# Interface review of a nanobody against a DUF1285 protein

Target, a DUF1285 domain-containing protein from Alphaproteobacteria: MSKTNKINHAETSPKFFIDKECKWFFKGTEIKRHPMVCLFSRYLRLNDVGQYFITTPYEKEQVIVEDVPFKITTIWTKGEKDDAVIYLQTNVGDELTLNSNKQIRFLNNKINYGIIPYVTVRDNIEAYFTRSCALDLFDLCNYHEIDNTCCFGFWSDKEFFAIESIKDNNN

Starting nanobody: QLQLVESGGGLVQAGGSMRLSCAASGTILSNDMGWHRQAPGKQRELVAKIIGDYPIYDDSVKGRFTISRDNTKNTVYLQMNSLKVEDTAVYYCAARGGASNRYAYWGQGTQVTVSS

Predicted structure:
Amino acid sequence: MSKTNKINHAETSPKFFIDKECKWFFKGTEIKRHPMVCLFSRYLRLNDVGQYFITTPYEKEQVIVEDVPFKITTIWTKGEKDDAVIYLQTNVGDELTLNSNKQIRFLNNKINYGIIPYVTVRDNIEAYFTRSCALDLFDLCNYHEIDNTCCFGFWSDKEFFAIESIKDNNN
Amino acid sequence: QLQLVESGGGLVQAGGSMRLSCAASGTILSNDMGWHRQAPGKQRELVAKIIGDYPIYDDSVKGRFTISRDNTKNTVYLQMNSLKVEDTAVYYCAARGGASNRYAYWGQGTQVTVSS
């Protein structure tokens, strides 16, 4: 065991790290066993100042999260068109229903990534949509006129979800 | 009320160096602070951010830019070396607001112009 490595890593390397692809790392080594990732995710908490922790009754460990800790890997609908209800599942097994436009936000990215949806999963913790799920979501979109304003978006659970304009790049 | 004020921008020759500063005033609600830039005709993009003391860089600036934080002065710095014409942009300091993953606080921006 190297004592020097522990000292250096404690100051500059977090014990837990989640990268922008939602891969989990413990002391710099990827946790490849999916059931362990799912287990740790159950204890993941976000505090009032935007710091992530794995919190159990016995210990509290900081987690550095590069973007968000979860990603949407599955999307499906029940019902059709304006009566549809959209359901989502994360990479760690959380399921949610899109039923309020406050659950989701849209990030205008560069041309390479387009628009990236982010959804609140639980306890203010967010997930980003994988590219395939984002495309599936946008396939549900149509232009709608609301109060003489043309809006691009989709319906879920009788709520209209407007996609932010690509022209509004100064947010 | 958190306010962010950028400084240090200006004109520099390609290959040169420049240091940007972002002074935060008011109550600091987040350890997640960083720099974004917007070039003419392009969308704003992340350049570097620092979470606590952990830096994260866009691939286009790794090895050339260094982000750092002085918590005693509530200031974040961006040291930019080996500057290229492509680095020309308005540079914005940003900070995460509380539990939200949105950057809620933005500075007014500082122009960096790299001449050939």
């Amino acid at each position: 065991m190297s004592k020097t490595n522990k000292i250096n890593h404690a100051e500059t390397s977090p014990k837990f790290f989640i990268d922008k692809e939602c891969k989990w790392f413990f002391k710099g080594t990827e946790i490849k066993r999916h059931p362990m990732v799912c287990l740790f995710s159950r204890y993941l908490r976000l505090n009032d100042v935007g710091q992530y922790f794995i919190t159990t009754p016995y210990e509290k460990e900081q987690v550095i999260v590069e973007d968000v800790p979860f990603k949407i890997t599955t999307i499906w609908t029940k019902g059709e068109k304006d009566d549809a209800v959209i359901y989502l599942q994360t990479n760690v097994g959380d399921e949610l229903t899109l039923n309020s436009n406050k659950q989701i936000r849209f990030l205008n990215n560069k041309i390479n990534y387009g628009i990236i949806p982010y959804v609140t999963v639980r306890d203010n913790i967010e997930a980003y949509f994988t590219r395939s799920c984002a495309l599936d979501l946008f396939d549900l979109c149509n232009y709608h006129e609301i109060d003489n304003t043309c809006c691009f978006g989709f319906w879920s659970d009788k709520e209209f979800f407007a996609i932010e304009s690509i022209k509004d790049n100064n947010n | 009320q958190l306010q962010l004020v950028e400084s240090g921008g200006g004109l520099v020759q390609a290959g040169g160096s420049m240091r940007l500063s972002c002074a935060a005033s008011g109550t600091i609600l987040s350890n997640d602070m960083g720099w974004h830039r917007q070039a003419p005709g392009k969308q704003r993009e992340l350049v570097a951010k620092i979470i606590g003391d952990y830096p994260i860089y866009d691939d286009s600036v790794k090895g050339r830019f260094t982000i750092s934080r002085d918590n005693t002065k509530n200031t974040v710095y961006l040291q930019m070396n080996s500057l290229k014409v492509e680095d020309t942009a308005v540079y914005y300091c940003a900070a995460r607001g509380g539990a939200s993953n949105r950057y809620a606080y933005w500075g007014q921006g500082t122009q960096v112009t790299v001449s050939s």

The target site combined nonpolar side chains (P14, F17, L46, I64), a D48-V49-G50 loop, and charged residues including E66, D67, R105 and E126. Numbering is sequential along each chain rather than by an antibody scheme. Nothing here was made or tested; all structures and binding effects were computed.

In the starting nanobody's CDR2, Y54 lay against target P14, F17 and I64, I51 against I64, and I56 against E66, whose backbone accepted a hydrogen bond from binder K49. In CDR3, G98 and A99 made backbone hydrogen bonds with target G50 and D48, and R102 met target R105. CDR1's N31 touched target Q51, and framework Q43 touched target K110.

## I51L + A99Q

Binder I51 rested on target I64, and A99 touched target L46 alongside its bond to D48. The variant showed a large loss in predicted affinity against the starting design.

No reliable complex was obtained. Leucine's different branching or glutamine's extra length may have spoiled the fit, but the two effects could not be separated.

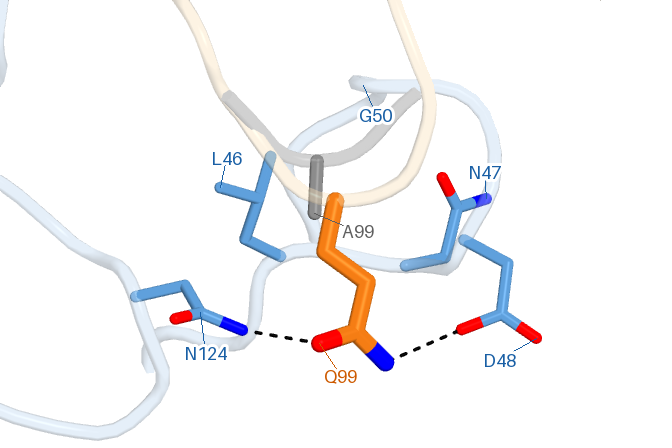
A99Q near target L46, D48 and N124, with the old side chain gray, the new one orange and target residues blue. Here and below, any dashes link polar atoms that lie close in one sampled model; the text counts only contacts that most of the models share.

## I28S + N101Q

Binder I28 had no stable contact, and N101 only grazed target V68, R105 and E126. The pair appeared to leave predicted binding about the same.

Q101 hydrogen-bonded to target Y52 and lay against E126, but the nanobody shifted and G98 lost its bond to target G50. Gains and losses may have cancelled, and the starting design remained the current lead.

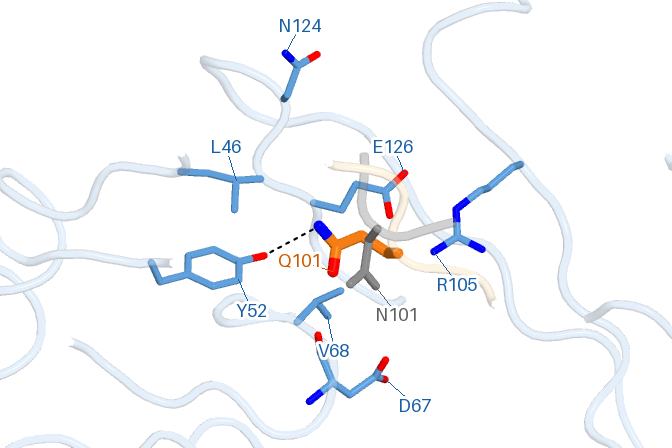
N101Q with target Y52, V68, R105 and E126.

## I56L + G98Y

Binder I56 touched target E66, and G98 bonded to the G50 backbone. The computed verdict was strongly destabilizing for binding.

The nanobody could not be placed with confidence. A tyrosine ring may not fit where glycine approached the target loop, although I56L could also have contributed.

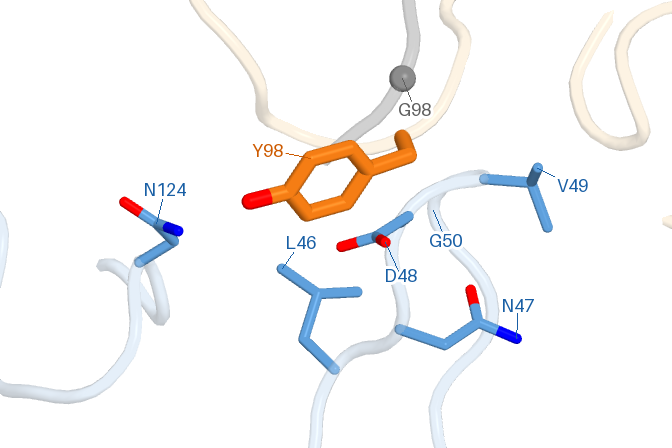
G98Y laid onto the earlier pose, beside target D48, V49 and G50.

## L29W + I51Y

Binder L29 had no regular partner, while I51 sat against target I64. With these two aromatic replacements, modelled binding came out far weaker than for the current lead.

No dependable pose emerged to explain this. One possibility was that tyrosine was too bulky for the space beside I64.

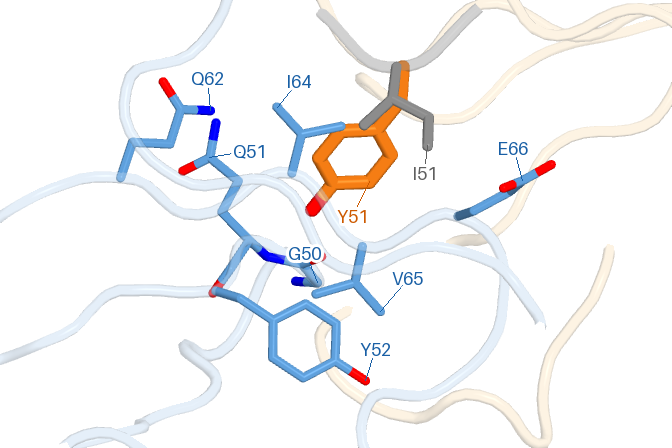
I51Y laid onto the earlier pose, near target Q62, I64 and E66.

## L29E + I51M

This design changed the same positions, putting an acid at the unengaged L29 and a flexible chain where I51 met target I64. Its predicted effect was to weaken binding greatly.

The binding geometry was again uncertain. Methionine is also hydrophobic, so isoleucine's shape may have mattered, though the added charge was another candidate.

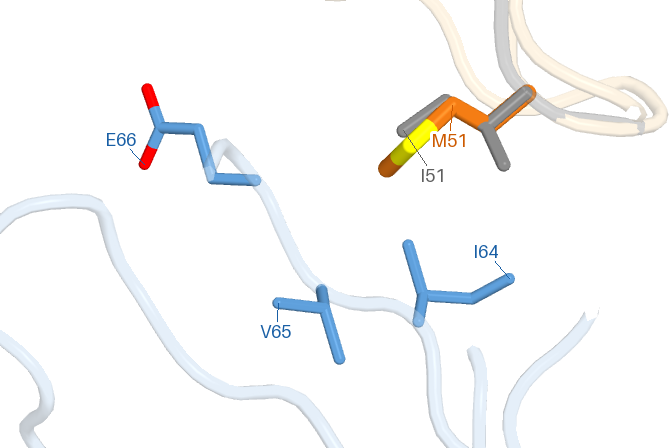
I51M laid onto the earlier pose, with target I64, V65 and E66.

## N31H + I56L

Binder N31 lay against target Q51, and I56 against E66. Versus the current lead, this variant was predicted to be a much weaker binder.

It gave no trustworthy contacts. Both designs containing I56L had fared badly, but each also altered another contact residue, so leucine could not be blamed alone.

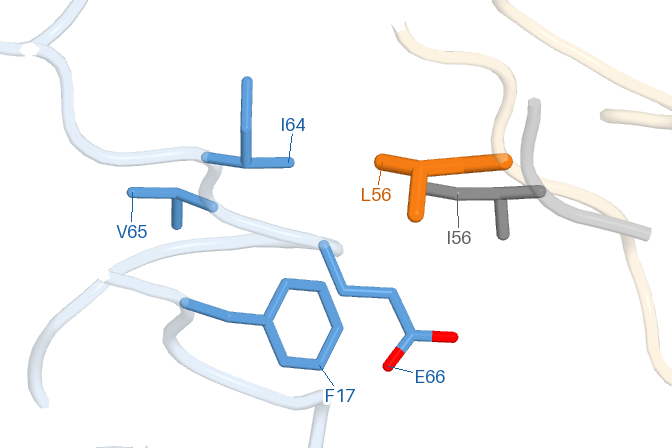
I56L with target F17, I64 and E66.

## L29Y + I56F

Binder L29 made no lasting contact, and I56 reached only target E66. The variant showed a gain in predicted affinity and became the current lead.

In a shifted pose, Y29 met target V49, F56 spanned F17, I64 and E66, and binder I51 also reached E66. The phenyl ring probably covered the nonpolar patch more fully than isoleucine, though either replacement could have supplied the gain.

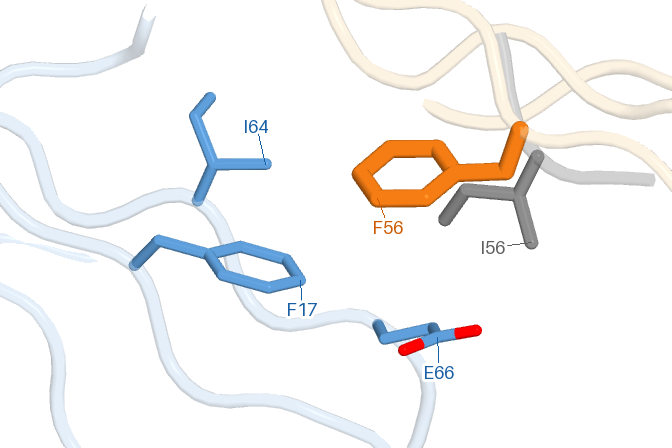
I56F with target F17, I64 and E66.

## R96A + A99G

Binder R96 had no stable partner, and A99 rested on target L46. Trimming both side chains appeared to impair modelled binding.

G99 made a backbone hydrogen bond with target D48 but lacked the L46 contact, and the pose moved, breaking binder G98's bond to target G50. Removing alanine's methyl group may have cost packing and loosened CDR3.

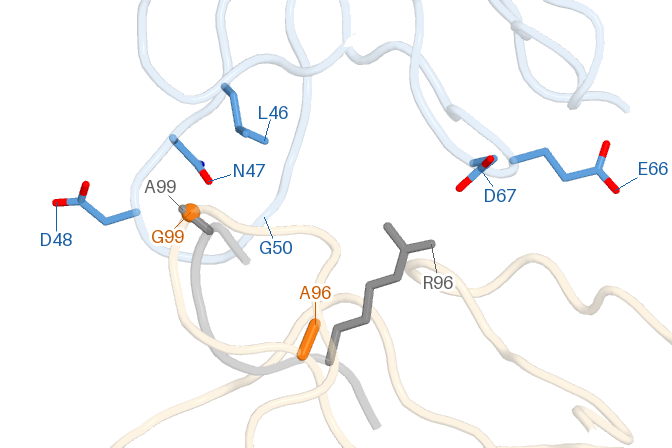
A99G and R96A with target L46, D48, G50 and D67.

## F56Y + R96E

Binder F56 covered target F17, I64 and E66, while R96 made no steady contact. The replacements were computed to be severely destabilizing for binding.

No convincing complex formed in the model. A hydroxyl may have been costly to bury on the nonpolar patch, or the charge reversal may have suited this acid-rich site poorly.

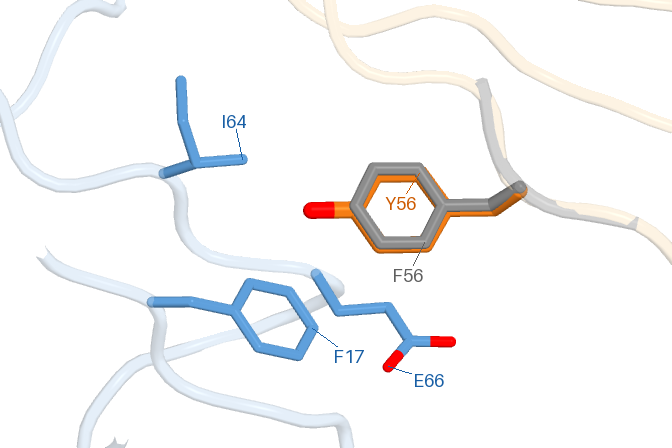
F56Y laid onto the earlier pose, against target F17, I64 and E66.

## G98T + N101E

Binder G98 bonded to the target's G50 backbone, and N101 lay against E126. With these replacements, predicted binding came out weaker than for the current lead.

The pose changed, leaving T98 just brushing target D48 and E101 without a partner. Threonine may have hindered the close backbone approach, and glutamate may have been repelled by E126.

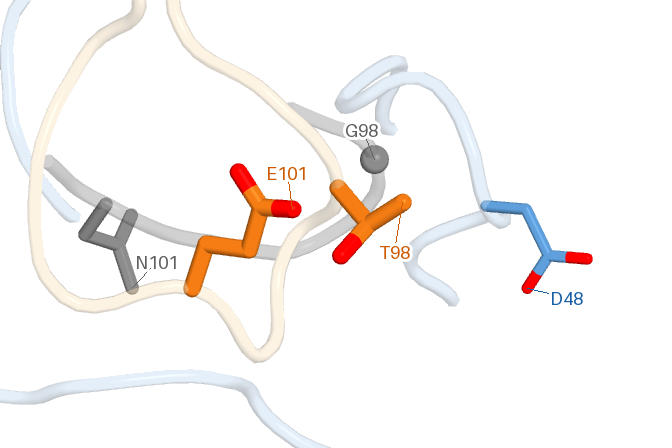
N101E and G98T near target D48, with the old binder laid onto the new pose.

## Y29M + Y54H

Binder Y29 touched target V49, and Y54 lay across S13, P14 and I64. Replacing both tyrosines weakened predicted binding sharply.

M29 made no consistent contact, and H54 kept only I64. Lost ring packing in both loops was the likely cause; tyrosine against proline is a commonly favorable pairing.

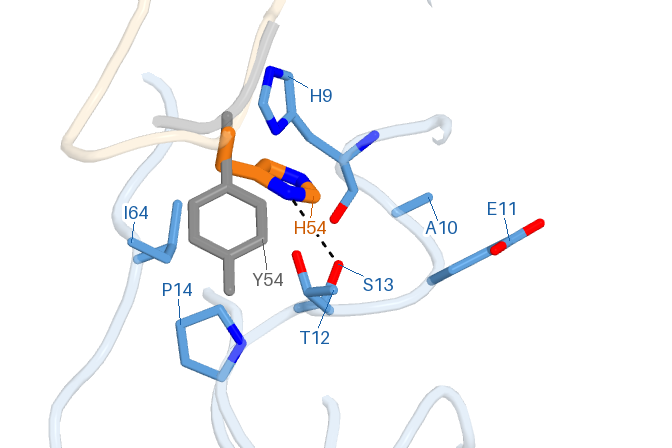
Y54H with target S13, P14 and I64.

## D32E + N101Q

Each replacement added one methylene, at binder D32, which had no regular contact, and at N101, which touched target E126. The variant was predicted to be the stronger binder and became the current lead.

Neither new side chain held a contact, but the nanobody moved. Binder Q43 reached target N108, R96 met G50, and R102 hydrogen-bonded to the D67 backbone, while I51 left I64 and G98 lost its G50 bond. The benefit seemed indirect, and these contacts did not show which replacement produced it.

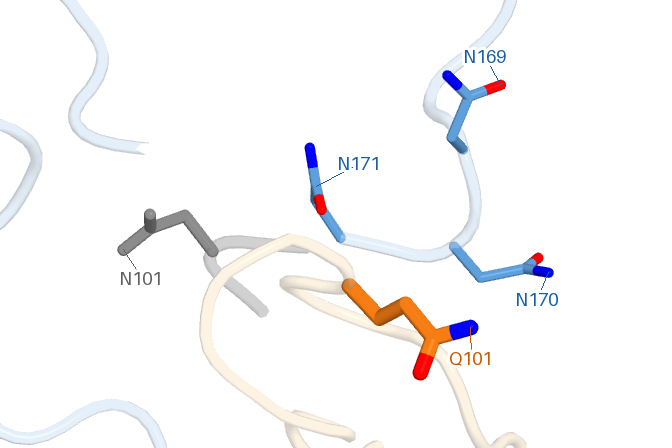
N101Q near target N169, N170 and N171, with the old binder laid onto the new pose.

## N31Y + A104Y

Binder N31 hydrogen-bonded to the target's G50 backbone and touched Q51, while A104 was unengaged. This variant showed a large loss in computed affinity.

Its placement was unresolved. Tyrosine at 31 probably could not reproduce the small amide's hydrogen bond, and bulk at 104 may have disturbed CDR3.

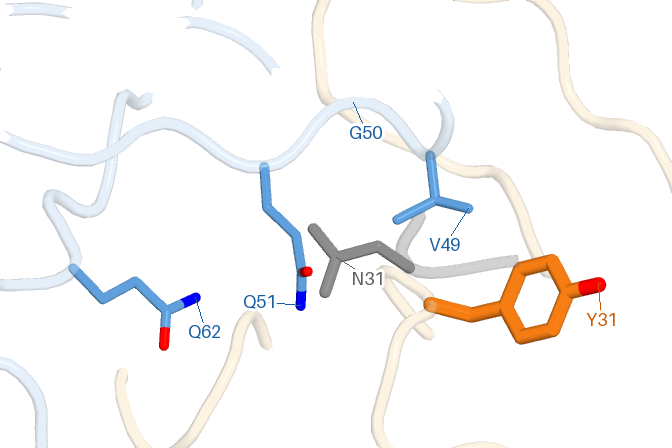
N31Y with target V49, G50 and Q51.

## F56H + G98Q

Binder F56 sat on target F17, I64 and E66, while G98 now only skimmed D48, V49 and G50. The pair appeared to impair predicted binding severely.

There was no reliable pose to inspect. Histidine may have been too polar for the patch, and glutamine may have crowded the target loop.

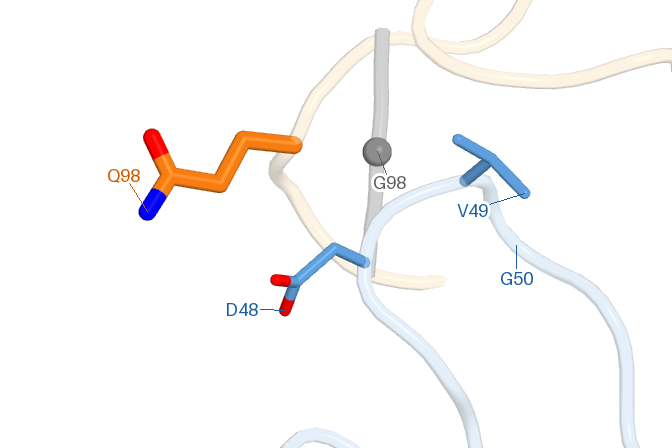
G98Q laid onto the earlier pose, beside target D48, V49 and G50.

## A99V + Q101D

Binder A99 touched target L46 and N124, and Q101 had no steady partner. The computed verdict was destabilizing for binding.

V99 kept both contacts, D101 made none, and a shift gave binder N31 a backbone bond with target V49 and contact with G50. These contacts did not explain the loss, although an acid at 101 had now featured in two designs predicted to be weaker.

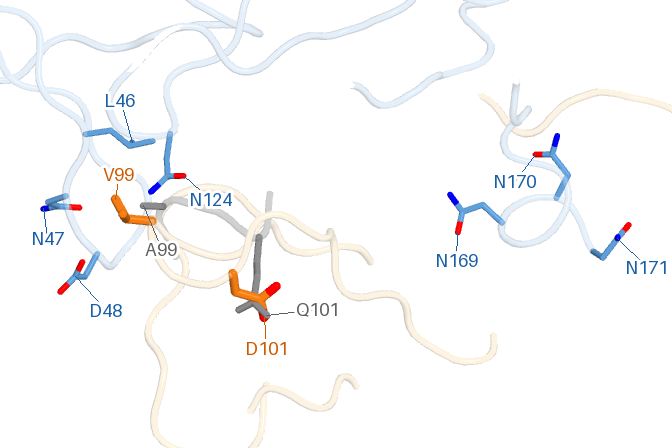
A99V and Q101D with target L46, D48 and N124.

## R96Y + Y103Q

Binder R96 lay against target G50, and Y103 had no persistent contact. With these replacements, modelled binding came out stronger, and the design became the current lead.

Neither Y96 nor Q103 engaged the target steadily. In the adjusted pose, binder Y29 met target V49 and Q51, and N31 made a backbone bond with V49. Meanwhile, Q43 left target N108, F56 left I64 and A99 left L46. The replacements may have reshaped CDR3 in a way that let CDR1 sit better.

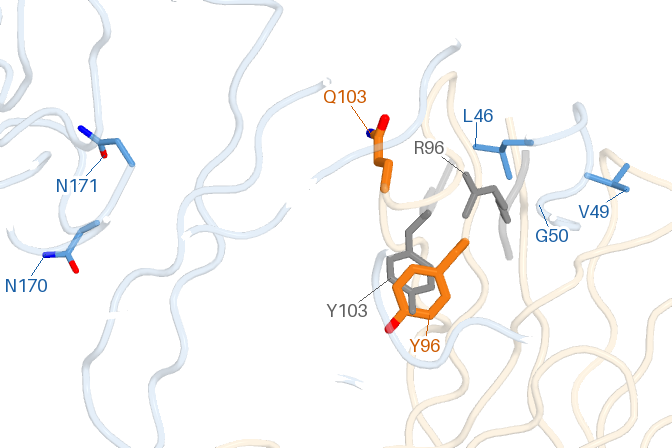
R96Y and Y103Q with target L46, V49 and G50.

## T27V + Y54P

Binder T27 lightly brushed target V49, while Y54 covered S13, P14 and I64. The predicted effect was to weaken binding greatly.

The model settled on no clear complex. Proline removed the aromatic surface and may have distorted CDR2, a likelier cause than the peripheral T27V, though neither was tried alone.

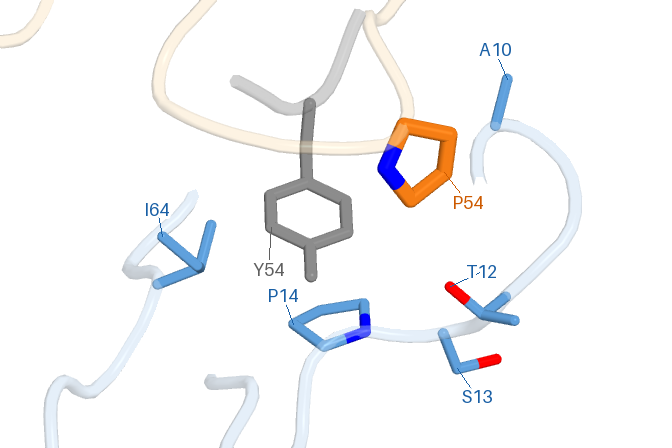
Y54P laid onto the earlier pose, with target S13, P14 and I64.

## I51L + R102Q

Binder I51 touched target I64 and E66. R102 formed a salt bridge with target D67 and lay against V68 and E126, close to the like-charged R105. Versus the current lead, the variant was expected to bind far more weakly.

No credible pose resulted. Glutamine would ease repulsion from R105 but forfeit the salt bridge, and I51L had already appeared in another large predicted loss.

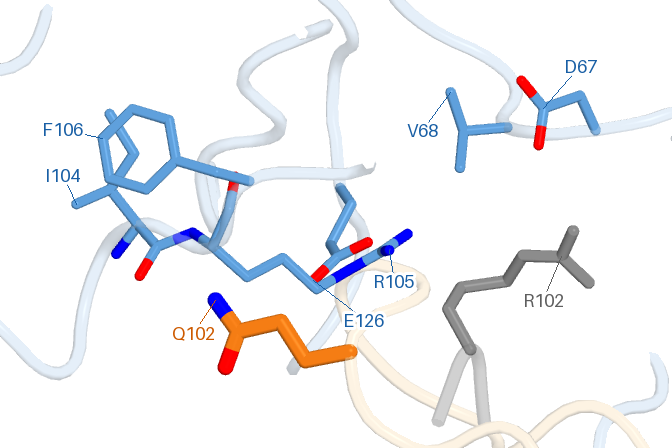
R102Q laid onto the earlier pose, among target D67, V68, R105 and E126.

## L29Y + D32E + I56F + R96Y + N101Q + Y103Q

The best design carried these six replacements and was predicted to bind far better than the start, with a confidently modelled interface.

Final sequence: QLQLVESGGGLVQAGGSMRLSCAASGTIYSNEMGWHRQAPGKQRELVAKIIGDYPFYDDSVKGRFTISRDNTKNTVYLQMNSLKVEDTAVYYCAAYGGASQRQAYWGQGTQVTVSS

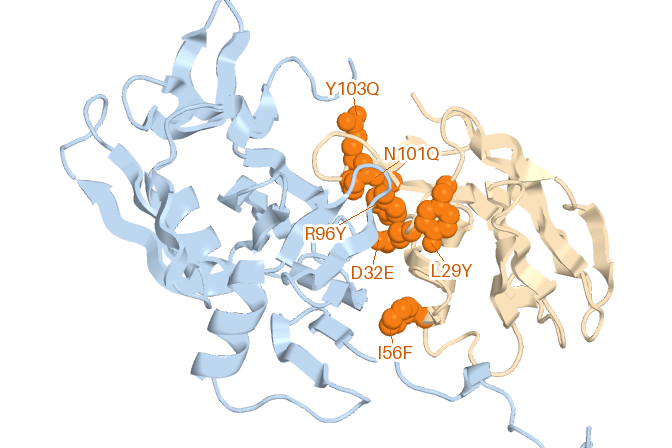
The final complex, with the target pale blue, the binder pale orange and side chains that differ from the start as orange spheres.

## What the predictions favored

Replacements always came in pairs, so preferences at single positions remained inferences. In CDR2, the predictions favored hydrophobic side chains of particular shapes: I51 on target I64 and E66, Y54 across S13, P14 and I64, and F56 on F17 and E66. Binder K49 added a hydrogen bond to the E66 backbone.

Around the target's D48 to Q51 stretch, they favored an aromatic ring at binder 29, a small amide at 31, glycine at 98 and alanine at 99. Neutral Q101, though unengaged when adopted, finished against target L46, V49 and G50, with hydrogen bonds to the D48 and G50 backbones. On the charged side, binder S100 hydrogen-bonded to target E126 and positive R102 paired with D67. E32, Y96 and Q103 made no steady contacts, so any help from them was probably indirect.

The predictions argued against replacing binder N31, I51, Y54, A99 or R102, adding a side chain at 98, placing leucine or a more polar ring at 56, and introducing acids at 96 or 101.